A methionine on a helix of the bacterial toxin HigB-1 sits amid several side chains of a 91-residue minibinder, with target arginines nearby. Nothing here is measured in a lab: structures and effects alike are computed.

Target: MIGSFKEGETGSLCRFYQYDELSGDIPMMITRQLRRKLSILAAASSERSLFQPRSNNYERLSGVLEGWSSIRINIQWRLIFRWREGVAYDVYLDPHKY

Starting binder: SSKEELLNEVLAEVRKLIEKQFKEGKIDYNEIYAEMMKRLKKLMKKGYTITKSQVNKLMDMANKIIAKLRGDPNADDFDDDDDDDDEVFLQ

This is the structural model for those sequences.
């Protein structure tokens, strides 16, 4: 379940999720996979359920992002969030560089 | 068919752009989308009807090319689903 977005209800990710609102902050090329991954996150009831599909590459982050988790959209983009008691908080879209 | 061949040509040109960007060390998703849209608009000006499903398929194929070039083990994660519709793409 998604409890909150890091940039709030006026942020581009929340507006994309709630209203299909397109913005320059979200590349059109990733919007289909982004919606699929947001739907998975919204439907998830436990951290274990985020291990599937395997392409999520679910991980708990470390270092400066200790206490955050991620699932992948693709090799360059991921969703980052705090997971507590079946709910994802402060969800945001991250252009993960390799 | 003629339209299918034209869509394959759009993908071929988009692939060339992706490969160029990869050799230059940067993939720019917005530039790839813009090139795709530029070519699809030319087809629409010639009277071809382009559907949302066709645009989505082209984007999925482009994403697969990017993923394979970058060595992503999940390159096939962009499989289409049954929820695609055949609405005309509105530009």
């Amino acid at each position: 379940m998604i409890g909150s977005f890091k940039e709030g209800e006026t942020g581009s990710l929340c507006r994309f999720y709630q209203y299909d609102e397109l913005s320059g902050d979200i590349p059109m090329m990733i919007t289909r996979q982004l919606r699929r991954k947001l739907s998975i996150l919204a439907a998830a009831s436990s951290e274990r359920s985020l291990f599937q599909p395997r392409s999520n590459n679910y991980e708990r982050l470390s270092g400066v992002l200790e206490g955050w988790s991620s699932i992948r959209i693709n090799i360059q983009w991921r969703l980052i969030f705090r997971w507590r008691e079946g709910v994802a908080y402060d969800v945001y879209l991250d252009p993960h560089k390799y | 068919s003629s339209k299918e061949e034209l869509l394959n040509e759009v993908l071929a040109e988009v692939r060339k752009l992706i490969e160029k960007q990869f050799k230059e060390g940067k993939i720019d998703y917005n530039e790839i989308y813009a090139e795709m849209m530029k070519r699809l608009k030319k087809l629409m000006k010639k009277g071809y009807t382009i559907t949302k499903s066709q645009v989505n398929k082209l984007m999925d194929m482009a994403n697969k090319i990017i993923a394979k070039l970058r060595g992503d083990p999940n390159a096939d994660d962009f499989d289409d689903d049954d929820d695609d519709d055949d609405e005309v793409f509105l530009q």

Every change is made in the binder, on the parent sequence, meaning the best design so far.

## Variant 1: positions 29 and 56

Tyr29 to Gln alters a helix 2 contact with target Met29 and Ile30, and Asn56 to Tyr a helix 3 contact with target Arg32. If both are introduced, the predicted verdict is severe impairment. No reliable pose emerges to explain it.

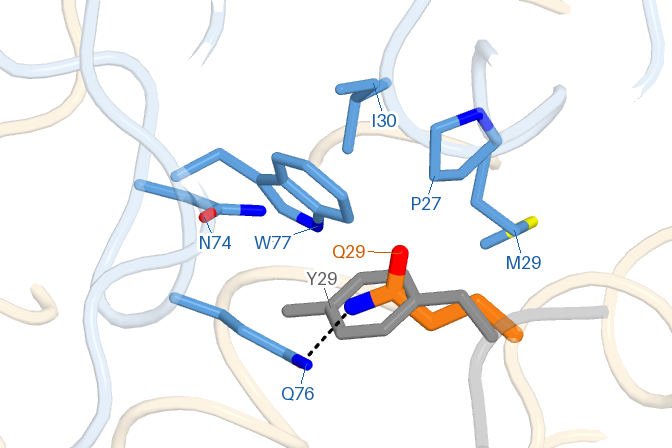
Tyr29 to Gln, with the old side chain gray, the new one orange, and target residues including Met29 and Ile30 blue. Throughout, dashed lines are the polar contacts of just the one model drawn; the text counts only contacts that most of the models share.

## Variant 2: helix 3 and the following loop

Met59 to Phe, Asp60 to Ser, Arg70 to Lys and Asp72 to Gly replace partners of target Met29, Arg32, Gln76 and Arg72, respectively. The variant is modelled as strongly affinity-lowering. Its placement is uncertain, but removing both aspartates' salt bridges may contribute.

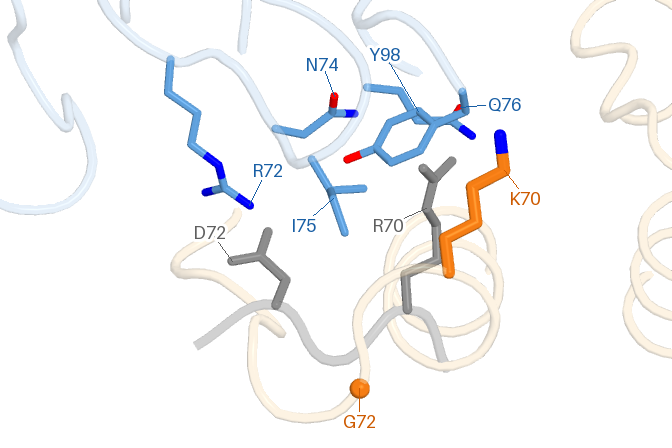
Arg70 to Lys and Asp72 to Gly, with target Arg72, Ile75 and Gln76.

## Variant 3: tyrosines and asparagines

Tyr29 to Ser, Tyr33 to Phe and Asn63 to Gly alter residues around target Met29, while Asn74 to Tyr alters a contact with target Ser55. The variant is predicted to bind far less strongly than the parent sequence. No dependable complex results; losing ring 29 or Asn63's hydrogen bond to the target backbone could matter.

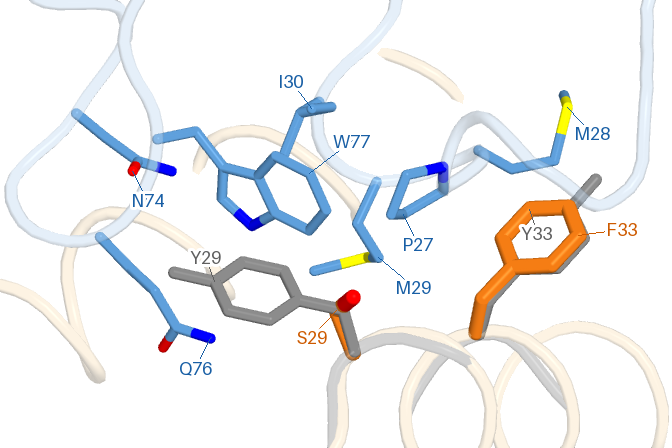
Tyr29 to Ser and Tyr33 to Phe, laid onto the parent's pose, with target Met28, Met29 and Ile30.

## Variant 4: positions 29 and 30

Tyr29 to Leu replaces the ring against target Met29 and Ile30, and Asn30 to Thr a residue grazing target Pro27. Predicted binding goes down. The pose is unresolved, though leucine may substitute poorly for a broad ring.

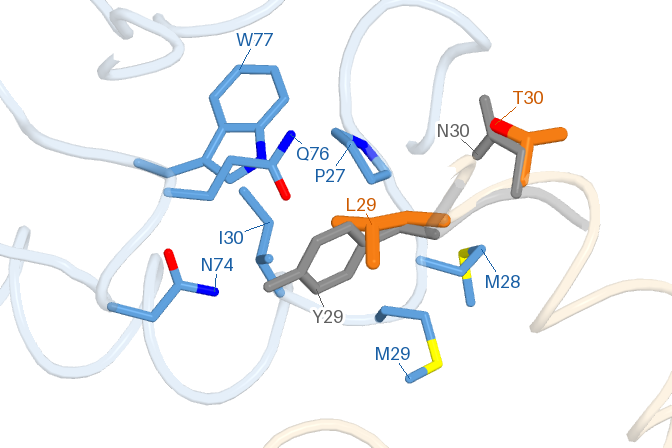
Tyr29 to Leu and Asn30 to Thr, with target Pro27, Met29 and Ile30.

## Variant 5: position 59

Met59 to Ile changes a helix 3 residue resting on target Met29. Once it is introduced, the modelled interaction strengthens, and this becomes the parent sequence. Ile59 keeps that contact, while binder Asp77 loses its hydrogen bond to target Ser55. The contacts leave the gain unexplained; perhaps a stiffer, branched side chain costs less to hold in place.

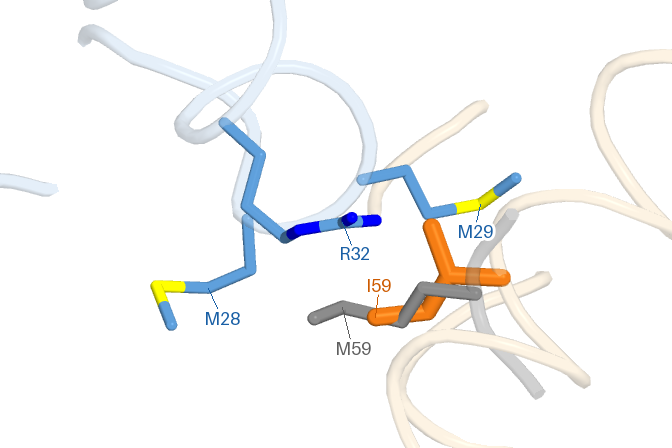
Met59 to Ile, with target Met28, Met29 and Arg32.

## Variant 6: positions 33, 59, 63 and 77

Tyr33 to Trp, Ile59 to Met and Asn63 to Phe alter partners of target Met29; Asp77 to Asn alters a residue brushing target Ser55. Together they are expected to render the binder far less potent at binding. No trustworthy pose appears, but bigger rings may crowd the site, and phenylalanine cannot supply Asn63's hydrogen bond.

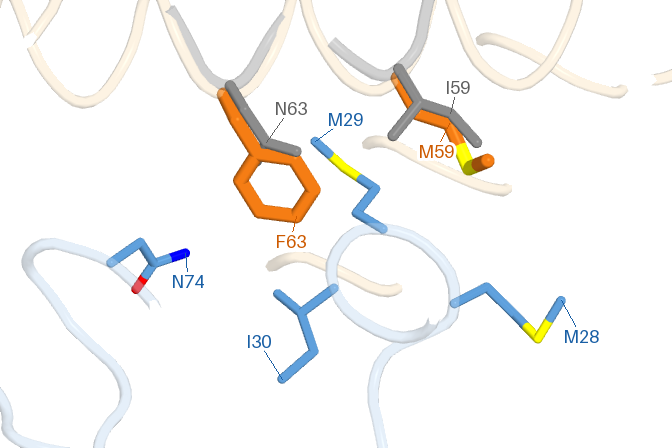
Asn63 to Phe and Ile59 to Met, laid onto the parent's pose, with target Met28, Met29 and Ile30.

## Variant 7: positions 70 and 77

Arg70 to His replaces a residue touching target Ile75 and Tyr98 and hydrogen-bonding to Gln76. Asp77 to Glu lengthens the loop acid near target Ser55. If both are introduced, the predicted verdict is improvement, and both are kept.

His70 retains only target Ile75. Glu77 hydrogen-bonds to target Gln33 and Ser55 and forms salt bridges with Lys37 and Arg72. Its extra reach plausibly helps, although neither change is tested alone.

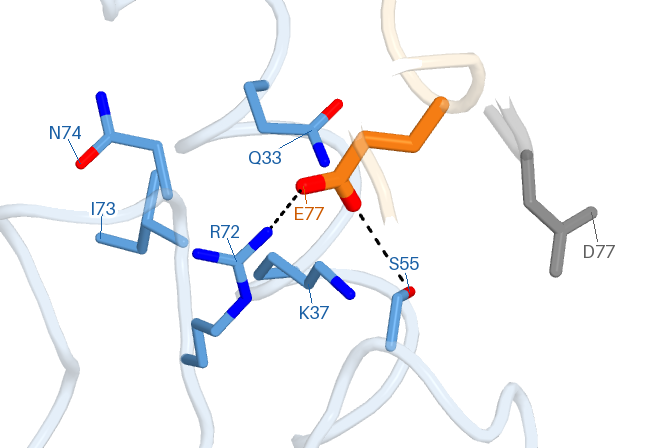
Asp77 to Glu, with the old binder laid onto the new pose, beside target Gln33, Lys37, Ser55 and Arg72.

## Variant 8: positions 27 and 78

Ile27 to Glu charges a loop residue skimming target Gln76, and Phe78 to Trp enlarges a ring against target Gln33 and Asn74. The variant is computed to be sharply affinity-lowering. Without a credible pose, a misplaced charge or excess bulk remains a guess.

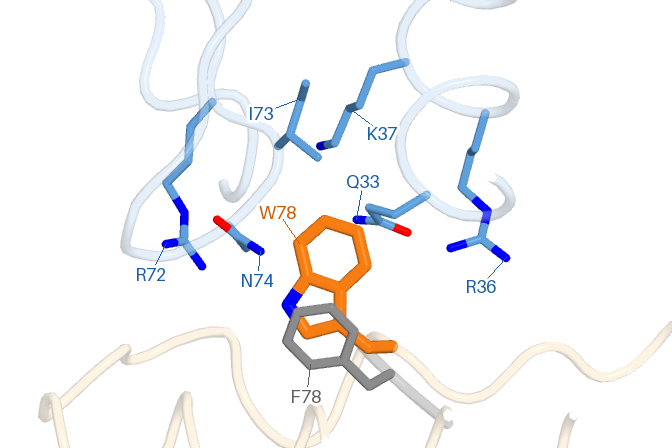
Phe78 to Trp, laid onto the parent's pose, with target Gln33 and Asn74.

## Variant 9: positions 30 and 81

Asn30 to Phe and Asp81 to Glu replace residues that scarcely reach target Pro27 and Arg32, respectively. The variant is predicted to bind more strongly and becomes the parent sequence.

Phe30 lies against target Asp25, Ile26, Pro27 and Trp77, and Glu81 forms a salt bridge with target Arg36. Hydrogen bonds to target Gln76 and Arg32 appear elsewhere. Both added surface burial and charge pairing may contribute.

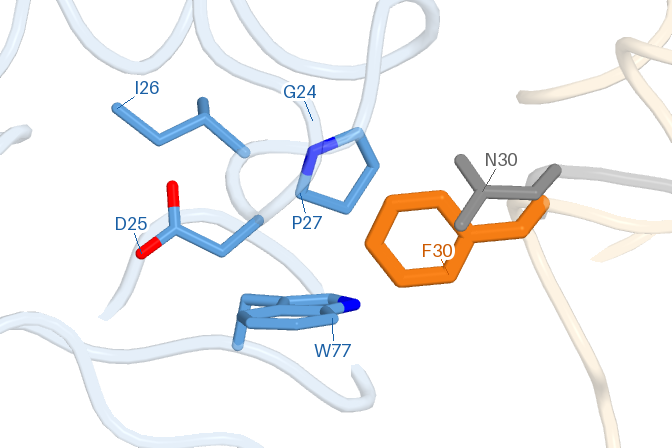
Asn30 to Phe, with target Asp25, Ile26, Pro27 and Trp77.

## Variant 10: positions 4, 29, 33 and 79

Tyr29 to Phe takes the hydroxyl from a residue now touching target Pro27, Met29, Ile30, Gln76 and Trp77 and hydrogen-bonding to Asn74. Tyr33 to Gly removes a ring from target Met28 and Met29. Glu4 to Ser and Asp79 to Leu alter residues without lasting contacts. Predicted binding goes up, and all four carry forward.

Phe29 keeps the same neighbours without the hydrogen bond. Gly33 hardly meets the target, but binder Met37 and Ile59 now reach target Met28, suggesting closer seating. No single change can be credited.

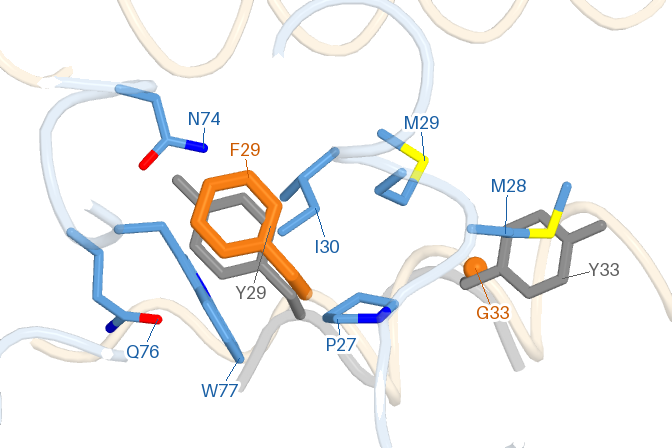
Tyr29 to Phe and Tyr33 to Gly, with target Met28, Met29, Asn74 and Trp77.

## Variant 11: positions 62 and 74

Ala62 to Gly trims a residue grazing target Met29, and Asn74 to Asp charges one against target Ser55. Once they are introduced, the modelled interaction persists about unaltered, so the parent sequence stays. Asp74 adds a salt bridge to target Arg72, perhaps redundant because binder Asp72 already pairs with it.

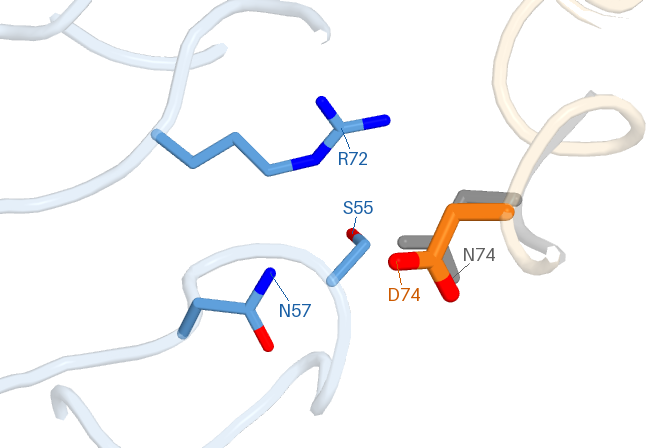
Asn74 to Asp, with target Ser55, Asn57 and Arg72.

## Variant 12: positions 29 and 56

Phe29 to Leu replaces the ring among target Pro27, Met29, Ile30 and Trp77; Asn56 to Trp enlarges a neighbour of target Arg32. The pair is expected to make the binder less potent at binding. Trp56 still meets target Arg32, but Leu29 retains only Met29, so lost packing is the likely cause.

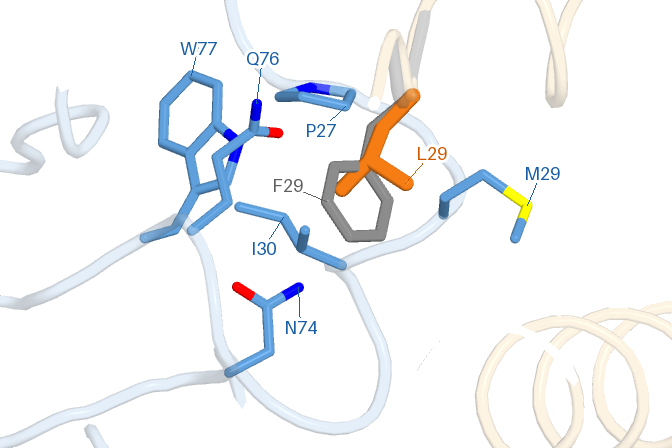
Phe29 to Leu, with target Pro27, Met29, Ile30 and Trp77.

## Variant 13: positions 53 and 54

Ser53 to Gly and Gln54 to Glu alter helix 3 residues with no persistent target contact. If both are introduced, the predicted verdict is essentially no change, and neither is kept. The new residues also make no lasting contact, which probably explains it.

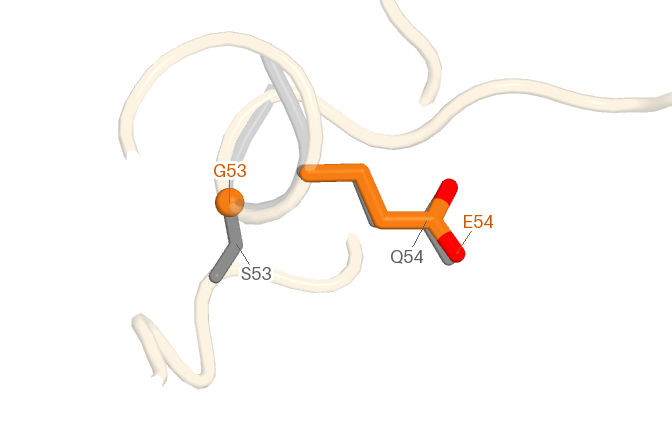
Ser53 to Gly and Gln54 to Glu, with no target residue near enough to draw.

## Variant 14: position 74

Asn74 to Asp, beside target Ser55, now comes alone. It is modelled as affinity-preserving and is not kept. The salt bridge to target Arg72 forms again, while binder Asp60 loses its bridge to target Arg36, so gains and losses may cancel.

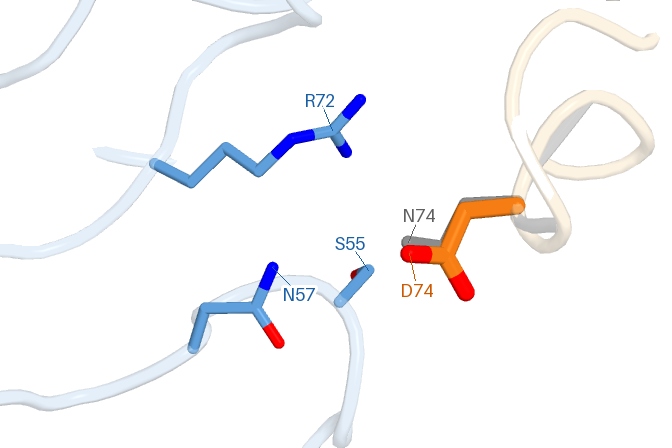
Asn74 to Asp, beside target Ser55 and Arg72.

## Variant 15: position 62

Ala62 to Gly alone removes a methyl group at the edge of target Met29. The variant is predicted to bind about as strongly as the parent sequence, which stays. Gly62 still brushes that methionine, suggesting the methyl adds little.

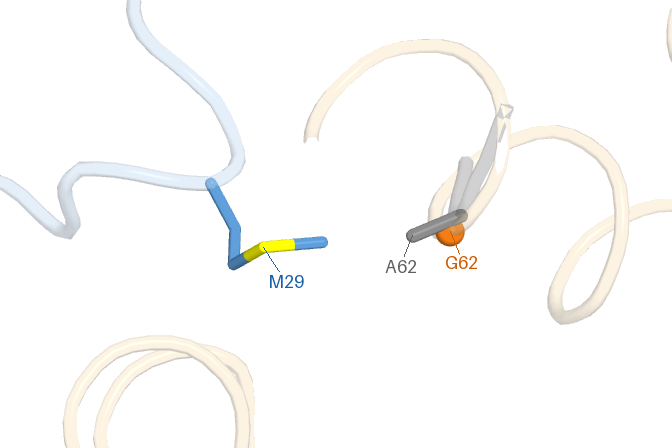
Ala62 to Gly, with target Met29.

## Variant 16: positions 29 and 70

Phe29 to Leu replaces the ring spanning target Met29 and Trp77, and His70 to Arg alters a contact with target Ile75. Predicted binding goes down. Arg70 regains target Gln76 and Tyr98, but Leu29 reaches only Pro27 and Met29. Every Leu29 variant points to a need for the ring, though none isolates it.

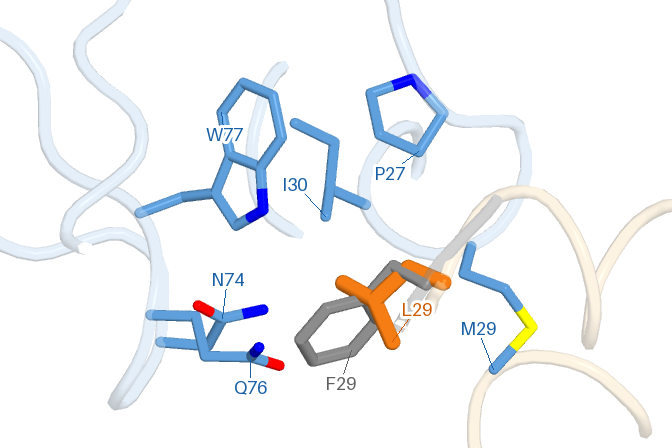
Phe29 to Leu, beside target Pro27, Met29, Gln76 and Trp77.

## Variant 17: position 53

Ser53 to Gly alone changes a residue lacking a regular target partner. Once it is introduced, the computed interaction remains much the same, and the parent sequence stays. Gly53 finds no partner either, so the position seems tolerant.

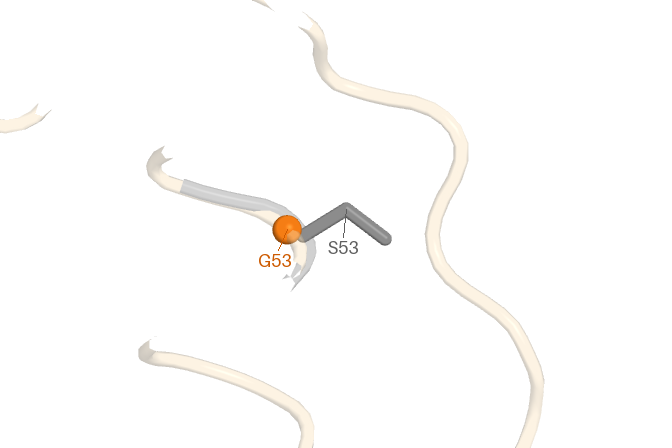
Ser53 to Gly, with no target residue within drawing range.

## Variant 18: positions 29 and 60

Phe29 to Tyr restores the hydroxyl near target Asn74, and Asp60 to His replaces an acid bridging target Arg32 and Arg36. These are expected to render the binder less potent at binding. Tyr29 packs broadly and hydrogen-bonds to target Asn74, whereas His60 falls out of steady contact. The lost salt bridges are a likely cause, though tyrosine may share the cost.

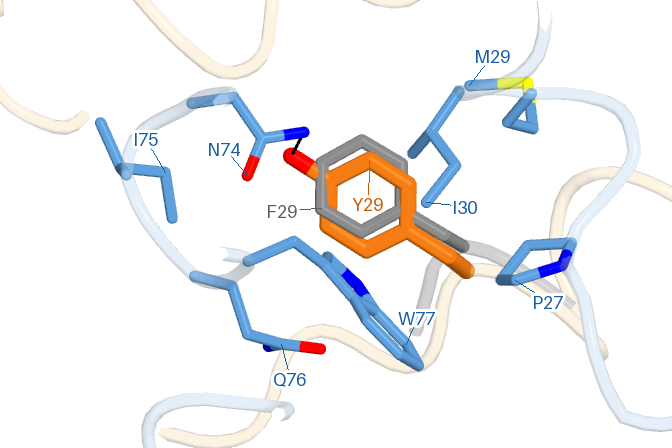
Phe29 to Tyr, with target Met29, Asn74 and Trp77.

## Variant 19: position 59

Ile59 to Val shortens a residue touching target Met28, Met29 and Arg32. If it is introduced, the predicted verdict is no real change, and Ile59 stays. Val59 touches only target Met29, suggesting that a compact, branched shape matters more than reach.

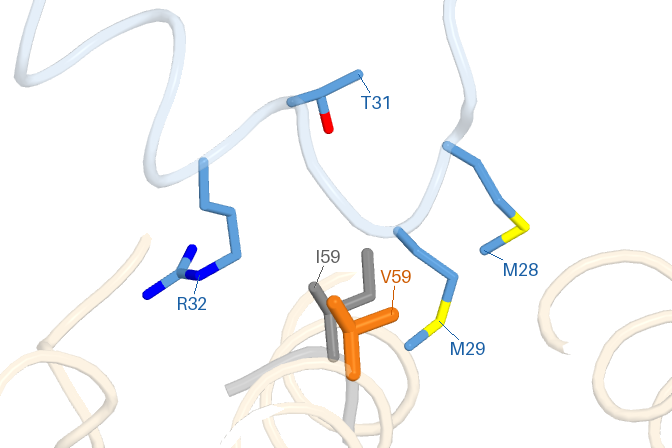
Ile59 to Val, with target Met28, Met29 and Arg32.

## What the predictions favor

The best design is variant 10, predicted to bind far better than the start. It carries Glu4 to Ser, Tyr29 to Phe, Asn30 to Phe, Tyr33 to Gly, Met59 to Ile, Arg70 to His, Asp77 to Glu, Asp79 to Leu and Asp81 to Glu.

Final binder: SSKSELLNEVLAEVRKLIEKQFKEGKIDFFEIGAEMMKRLKKLMKKGYTITKSQVNKLIDMANKIIAKLHGDPNADEFLDEDDDDDEVFLQ

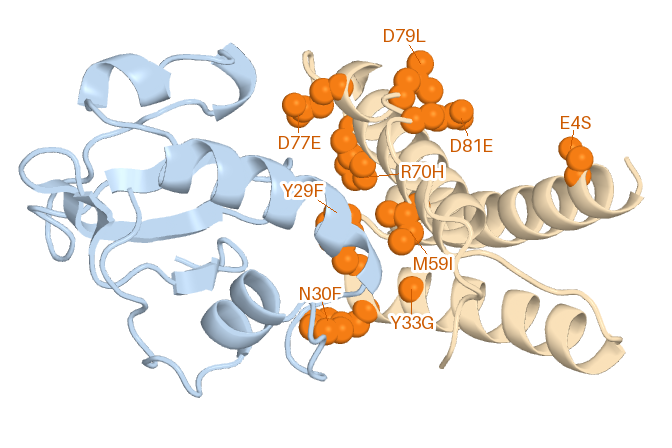
The final complex, with the target pale blue, the binder pale orange and side chains that differ from the start as orange spheres.

The predictions favor a hydrophobic collar around target Met29 and its neighbours: aromatic rings at binder positions 29 and 30, reaching target Pro27 and Trp77, and isoleucine or valine at 59. Binder Asn63 supplies a hydrogen bond to the methionine's backbone, while position 33 can be small.

The target's basic and polar patches appear to suit acids: binder Asp60 for Arg32 and Arg36, binder Asp72 for Arg72, and binder Glu77 for Gln33 and Ser55. A further acid at binder position 74 adds no clear predicted benefit.

The changes to avoid, all judged from combined variants, are a nonaromatic residue at binder position 29, the loss of Asp60, Asn63 or Asp72, and glutamate at 27 paired with tryptophan at 78.